Side-chain replacements in a nanobody designed against SoxZ

The target was the thiosulfate oxidation carrier complex protein SoxZ from Campylobacterales.

Target sequence: MKVKAKLKKGVVEVKVLAKSPMAGKEEAKLKKINVEFITHMTAKLNGTVVWEASTGPFLSKDPYFQFSFTGAKEGDTIDIDWVNNLGKTAKASKKIK

Starting nanobody, numbered sequentially rather than by an antibody scheme: QVQLQESGGGLVQAGGSLRLSCAGSGRTFSLYEVAWFRQAPGKEREFVSSISSDGSLLVYRDSVKGRFTIARDNAANAVYLQMNSLKPEDTAVYYCAAYDSSTMEEYWGQGTQVTVSS

All structures and binding outcomes described here were computed, not measured.

Round 1. Relative to the starting nanobody, which served as the first reference, the replacements A35->M and L57->I were predicted to weaken association with the target. In the binder, A35 of CDR1 had rested against target F58, and L57 of CDR2 against target F65. The variant could not be placed reliably, so its contacts were unknown. Methionine may have crowded the F58 ring, although the altered branching at position 57 could also have contributed.

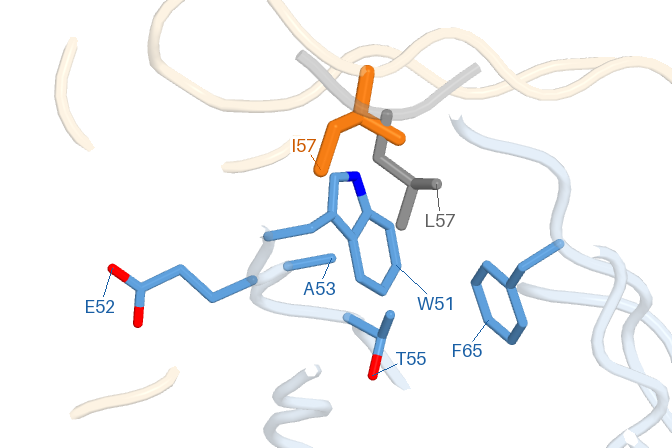
Binder L57->I near target A53, T55 and F65, with the old side chain in gray, the new one in orange and target residues in blue. Dashes in these pictures mark polar contacts in a single prediction; some don't hold up in repeat predictions, and the text doesn't count them.

Round 2. For the variant carrying S52->Y and E106->V, predicted affinity was lower than for the reference. Binder E106, in CDR3, had hydrogen-bonded to the backbone of target K25 and E26 and lain against G24, K25 and F58. These backbone groups begin a helix, where exposed amides often welcome a carboxylate, and valine has no side-chain acceptor to offer them. Binder S52, in CDR2, had only grazed target S54. No dependable complex emerged to show where the tyrosine went.

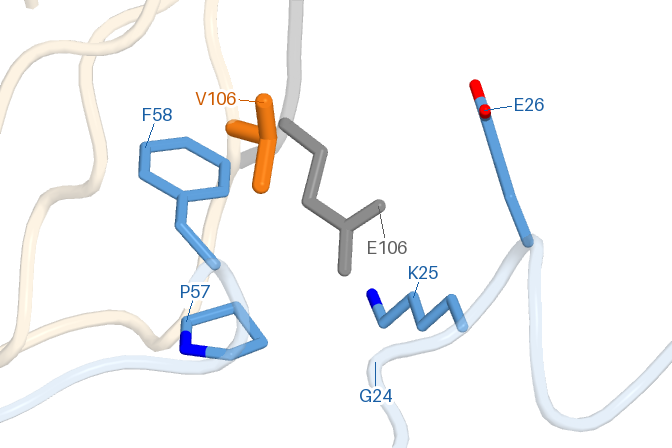
Binder E106->V beside target G24, K25, E26 and F58.

Round 3. Introducing A35->S and Y99->R was predicted to lower binding, and the position of the nanobody became uncertain. The ring of binder Y99, in CDR3, had covered target F37 and the loop residues G56, P57 and F58. A flexible, charged arginine was plausibly a poor substitute on this largely nonpolar surface. Serine also brought a hydroxyl to the binder's small contact with target F58.

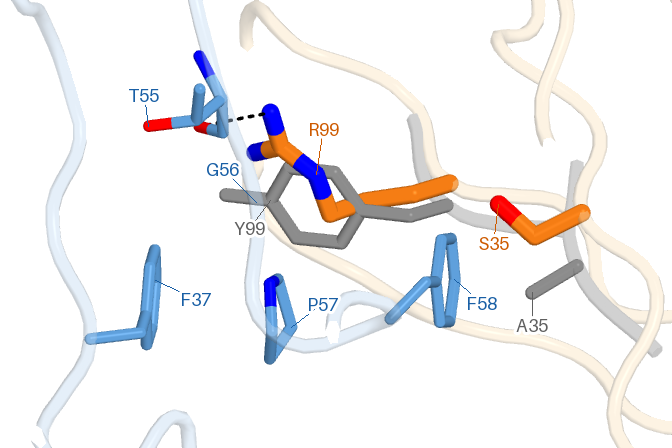
Binder Y99->R and A35->S with target F37, G56, P57 and F58.

Round 4. Against the target, the variant with E33->P, S101->E, M104->G and E106->T was predicted to perform worse than the reference. Binder E33, in CDR1, had hydrogen-bonded to the backbone of target G56 and F58, while binder M104, in CDR3, had touched target F37. The replacements removed both side chains and the carboxylate at 106, whereas binder S101 had no persistent contact to lose. With no reliable model of the complex, these effects could not be separated.

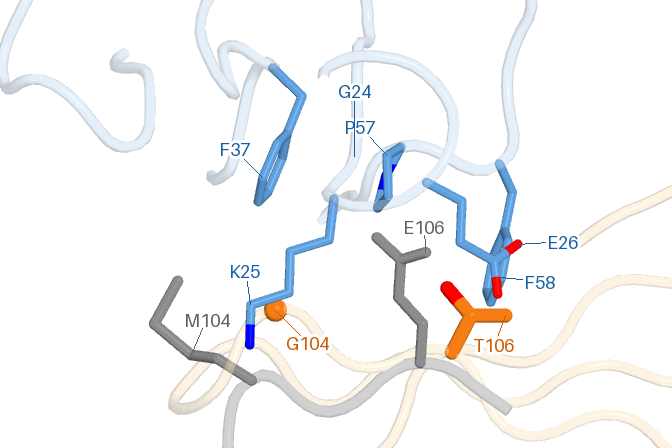
Binder E106->T and M104->G with target K25, E26, F37 and F58.

Round 5. When S50->R, L57->Q, V59->I and A97->I were assessed together, the binder was predicted to underperform the reference and found no convincing placement. Two small binder residues had adjoined target F58: S50 of CDR2 bonded to its backbone, and A97 of CDR3 lay against it. Enlarging both may have left too little room. The other replacements altered the binder's nonpolar contacts from L57 to target F65 and from V59 to target L59.

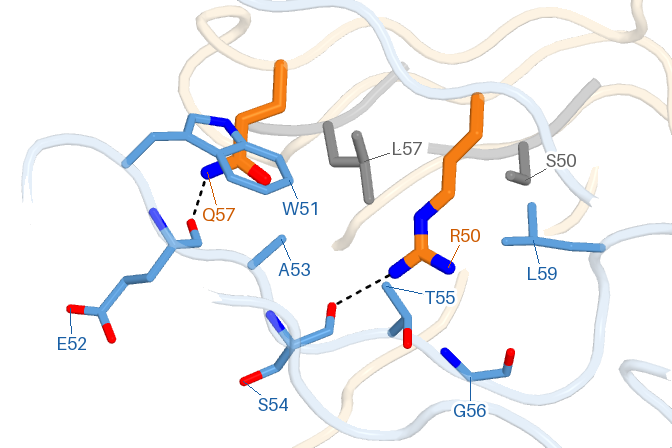
Binder S50->R and L57->Q near target A53, S54, T55, G56 and L59.

Round 6. With E33->P and E106->I in the binder, the complex was expected to form less readily than that of the reference. Neither new side chain could reproduce the glutamates' hydrogen bonds, made to the target backbone at G56 and F58 and at K25 and E26, respectively. Proline may also have distorted CDR1. The binding geometry was unresolved, leaving these explanations tentative.

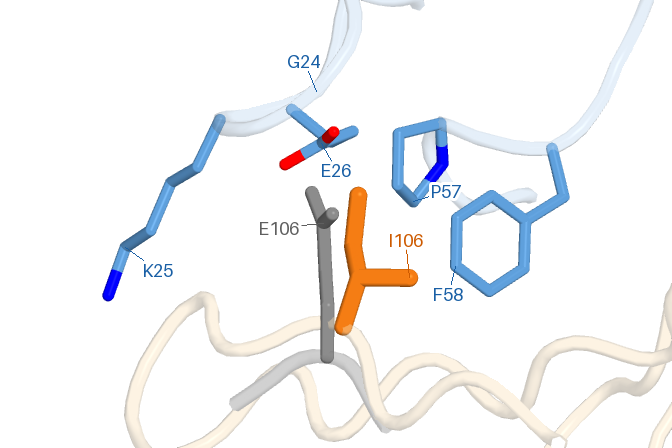
Binder E106->I, overlaid on the reference pose, with target G24, K25, E26 and F58.

Round 7. Relative to the reference, E33->T, S52->T, A97->H and Y99->R weakened the predicted association, and no trustworthy complex was obtained. Arginine again displaced the binder's aromatic cover over target F37 and G56 to F58, while histidine added bulk beside F58. Threonine at binder position 33 may have been too short to preserve the glutamate's contacts. The change at 52 affected only a marginal contact with target S54.

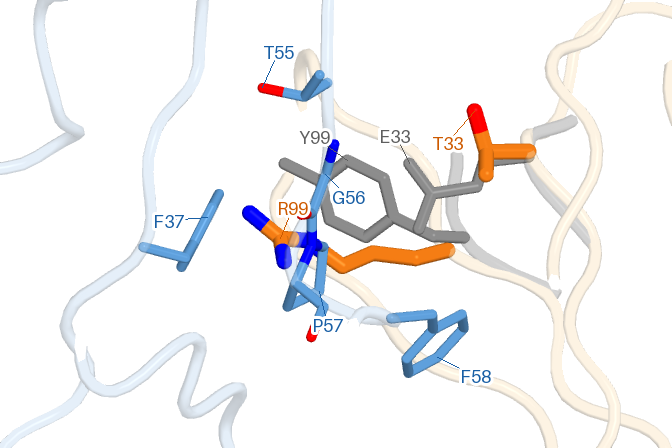
Binder Y99->R and E33->T, overlaid on the reference pose, with target F37, G56, P57 and F58.

Round 8. The variant with Y99->N and E106->W had a lower computed affinity than the reference. Asparagine offered a small polar group where the binder's tyrosine had spanned four target residues. Tryptophan put a large ring where a carboxylate had met the backbone of target K25 and E26. Either mismatch might have explained the failure to settle on a binding position.

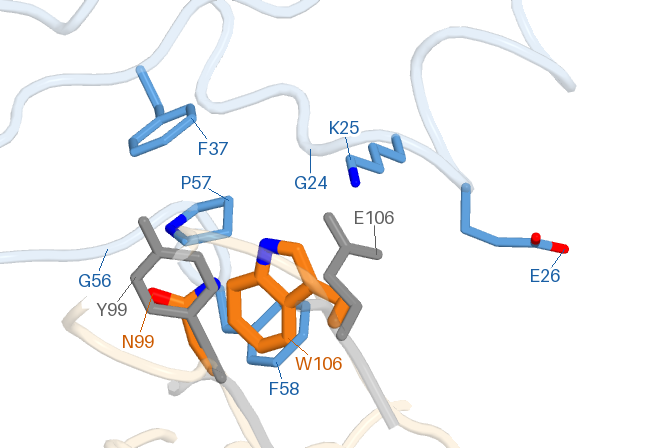
Binder E106->W and Y99->N, overlaid on the reference pose, with target K25, E26, F37 and F58.

Round 9. Introducing E105->K and E106->T was predicted to reduce binding relative to the reference. Binder E105 had only brushed target K25, but a lysine there would bring like charges together. Threonine at 106 could still form hydrogen bonds, yet lacked the reach and charge of glutamate. The nanobody's placement was uncertain, and the loss of both CDR3 acids was a plausible cause.

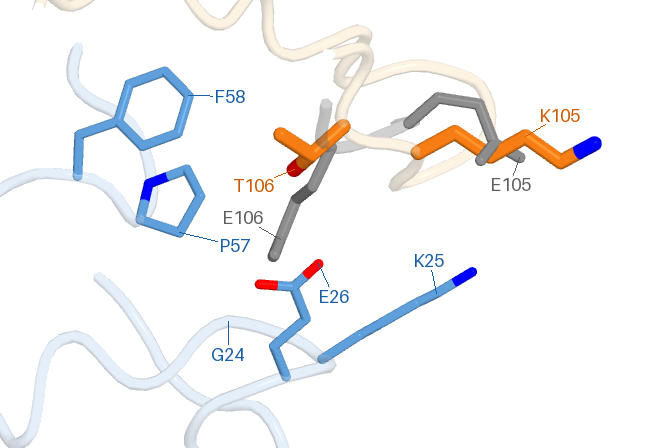
Binder E106->T and E105->K beside target G24, K25 and E26.

Round 10. Against the target, the E33->L and L57->A variant fared worse than the reference in the prediction and gave no reliable pose. Leucine could not make the bonds from binder position 33 to the backbone of target G56 and F58, and alanine probably fell short of target F65. The pairing left open which change mattered more.

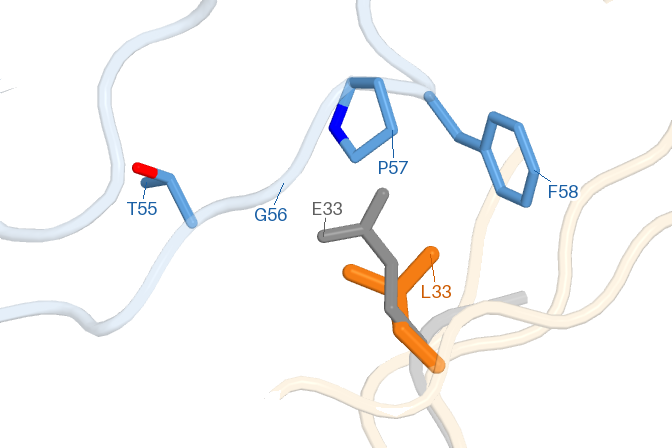
Binder E33->L with target T55, G56, P57 and F58.

Round 11. On assessment of A35->L and A97->P, the binder was predicted to underperform the reference. Both original alanines had touched target F58, which was also enclosed by the binder's framework residues F37, F47 and W108. Their small size probably left space for the target ring. Leucine could have filled that space and proline could have disturbed the strand entering CDR3, although no credible complex was available to confirm either idea.

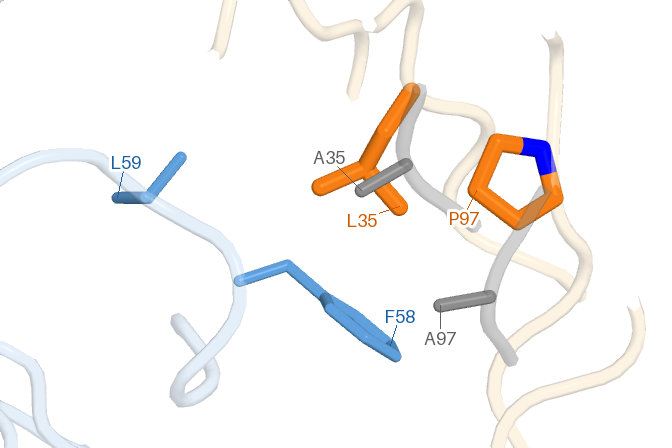
Binder A35->L and A97->P with target F58 and L59.

Round 12. After the replacements A35->P and A98->I, the complex was expected to form less readily than that of the reference, and its geometry was undetermined. Proline removed a backbone hydrogen-bond donor from the binder's wall around target F58. Binder A98, in CDR3, had scarcely reached that residue, so any harm from isoleucine may have arisen within the nanobody itself.

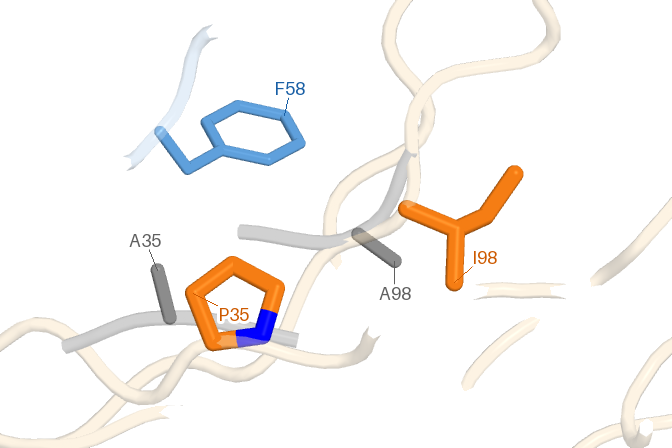
Binder A35->P and A98->I with target F58.

Round 13. Relative to the reference, L57->H and E106->L were predicted to weaken association. Histidine made the binder's contact with target F65 more polar. Leucine approximated the size of glutamate but could not hydrogen-bond to the backbone of target K25 and E26. No well-defined complex resulted, as with every preceding variant that lacked an acid at binder position 106.

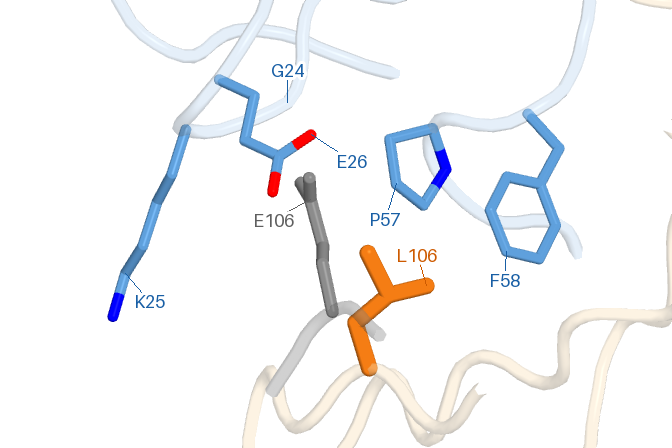
Binder E106->L beside target G24, K25, E26 and F58.

Round 14. For the variant with V34->L and E106->D, predicted affinity was higher than for the reference. Binder D106 kept the hydrogen bonds to the backbone of target K25 and E26 and the packing against K25 and F58, though not against G24. This suggested that the carboxylate mattered more than side-chain length. Binder L34, in CDR1, just reached target F58, where valine had made no lasting contact. New packing also joined binder S50 to target F58, binder M104 to target N85, and binder E105 to target K25. Neither replacement could be credited alone, and both were carried into the new reference.

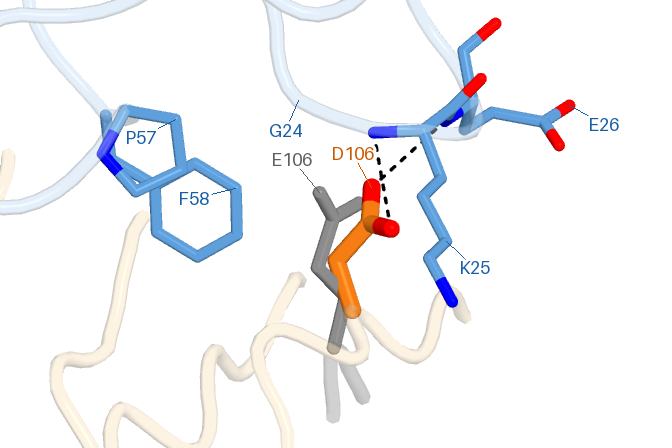
Binder E106->D beside target G24, K25, E26 and F58.

Round 15. Introducing M104->Y and E105->D was predicted to raise binding above that of the reference. Binder Y104 retained the methionine's contacts with target F37 and N85 and added T39, perhaps because its ring covered a wider area. There were losses as well. Binder D105 only grazed target K25, with which E105 had formed a salt bridge, and binder E33 lost its packing against target G56 and both backbone hydrogen bonds. Binder D106 regained target G24. These mixed changes did not fully explain the improvement, but the variant became the reference.

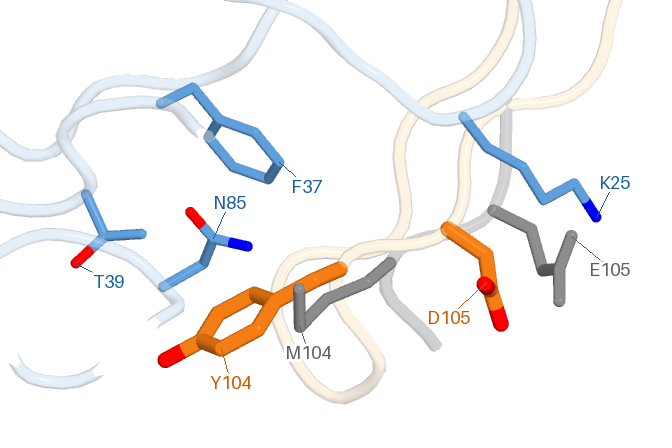
Binder M104->Y and E105->D with target K25, F37, T39 and N85.

Round 16. Against the target, the Y99->L and D105->G variant was predicted to perform far worse than the reference, with no dependable placement. Leucine preserved nonpolar character at binder position 99 but lacked the flat face that had covered target F37, G56, P57 and F58. Together with the arginine and asparagine variants, this suggested a preference for an aromatic ring. Glycine, however, also removed a charge near target K25 and may have loosened CDR3.

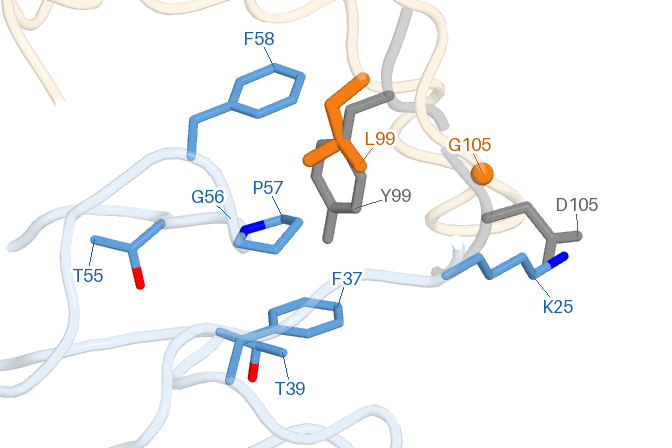
Binder Y99->L and D105->G with target K25, F37, G56, P57 and F58.

Round 17. When Y104->G and D106->T were assessed, the binder fell far below the reference in predicted binding. Glycine removed the ring that had touched target F37, T39 and N85, and threonine replaced the carboxylate bonded to the backbone of target K25 and E26. The complex could no longer be modelled with confidence, plausibly because CDR3 had lost two points of attachment at once.

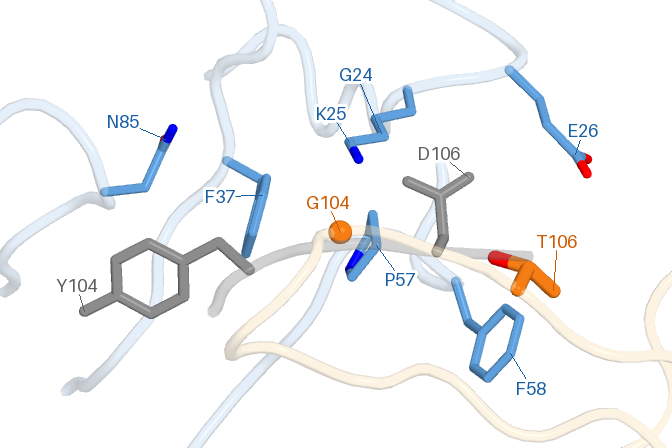
Binder D106->T and Y104->G with target K25, E26, F37 and N85.

Round 18. With A35->M, A97->I, D105->F and D106->G, the complex was expected to form far less readily than that of the reference. Both binder alanines beside target F58 were enlarged, and both acids near target K25 were removed. Crowding and lost polar interactions were each consistent with earlier rounds, but the unresolved pose did not distinguish between them.

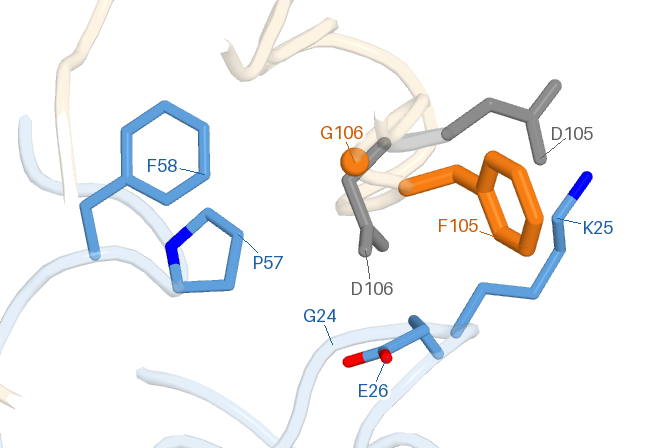
Binder D106->G and D105->F, overlaid on the reference pose, with target G24, K25, E26 and F58.

Round 19. Relative to the reference, E33->W, L57->W, V59->S and Y99->W strengthened the predicted association. Binder L57 and V59 had by then ceased to make steady contacts. The new W57 spread across target A53, T55, L59 and F65, while binder S59 lightly touched target L59. Binder W33 added target T55 to the glutamate's remaining contact with F58, and binder W99 kept all four partners of the tyrosine. Broad rings may have covered this surface in a way that the smaller substitutes at 33 and 57 could not. In the binder's framework, F47 gained packing against target F58 and L59, and R45 exchanged a salt bridge with target E26 for contact with target L30. Binder Y104 lost target T39 and N85. All four replacements were retained, without their individual contributions being isolated.

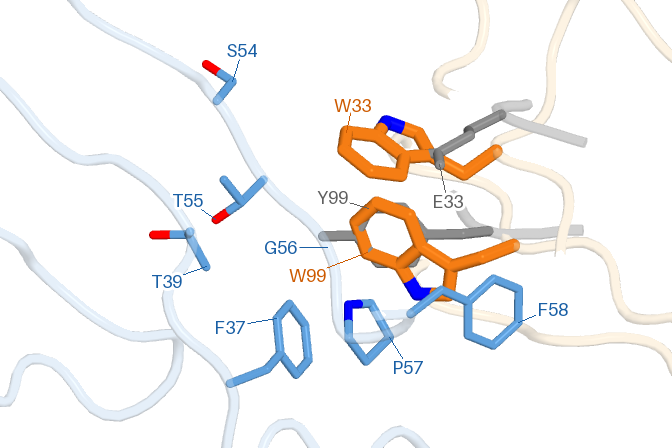
Binder Y99->W and E33->W with target F37, T55, G56, P57 and F58.

The best design was that of round 19, which also carried the replacements from rounds 14 and 15. Its predicted binding was far better than that of the starting nanobody, and its interface was modelled with confidence.

Final sequence: QVQLQESGGGLVQAGGSLRLSCAGSGRTFSLYWLAWFRQAPGKEREFVSSISSDGSWLSYRDSVKGRFTIARDNAANAVYLQMNSLKPEDTAVYYCAAWDSSTYDDYWGQGTQVTVSS

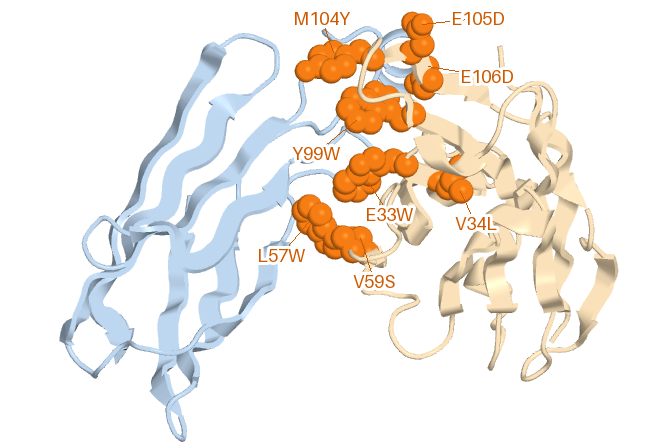
The whole final complex, with the target in pale blue, the binder in pale orange and side chains that differ from the start as orange spheres.

The predictions favored a binder that enclosed target F58. Small binder residues A35, S50 and A97 lay against it, with S50 bonded to its backbone, and the framework aromatics F37, F47 and W108 completed the enclosure. Around this site, large rings were preferred: binder W99 over target F37 and G56 to F58, W33 against target T55 and F58, W57 across target A53, T55, L59 and F65, and Y104 against target F37. At the target helix, the predictions favored acids. Binder D106 bonded to the backbone of K25 and E26, and binder D105 formed a salt bridge with K25 in the final model.

The changes to avoid were added bulk at binder positions 35, 50 and 97, serine at 35, proline at 33, 35 or 97, a nonaromatic residue at 99, glycine at 104, and loss of the acid at 105 or 106. Because every round combined several replacements, these preferences were inferred from combinations and were best supported where the pattern recurred, as at positions 35, 99 and 106.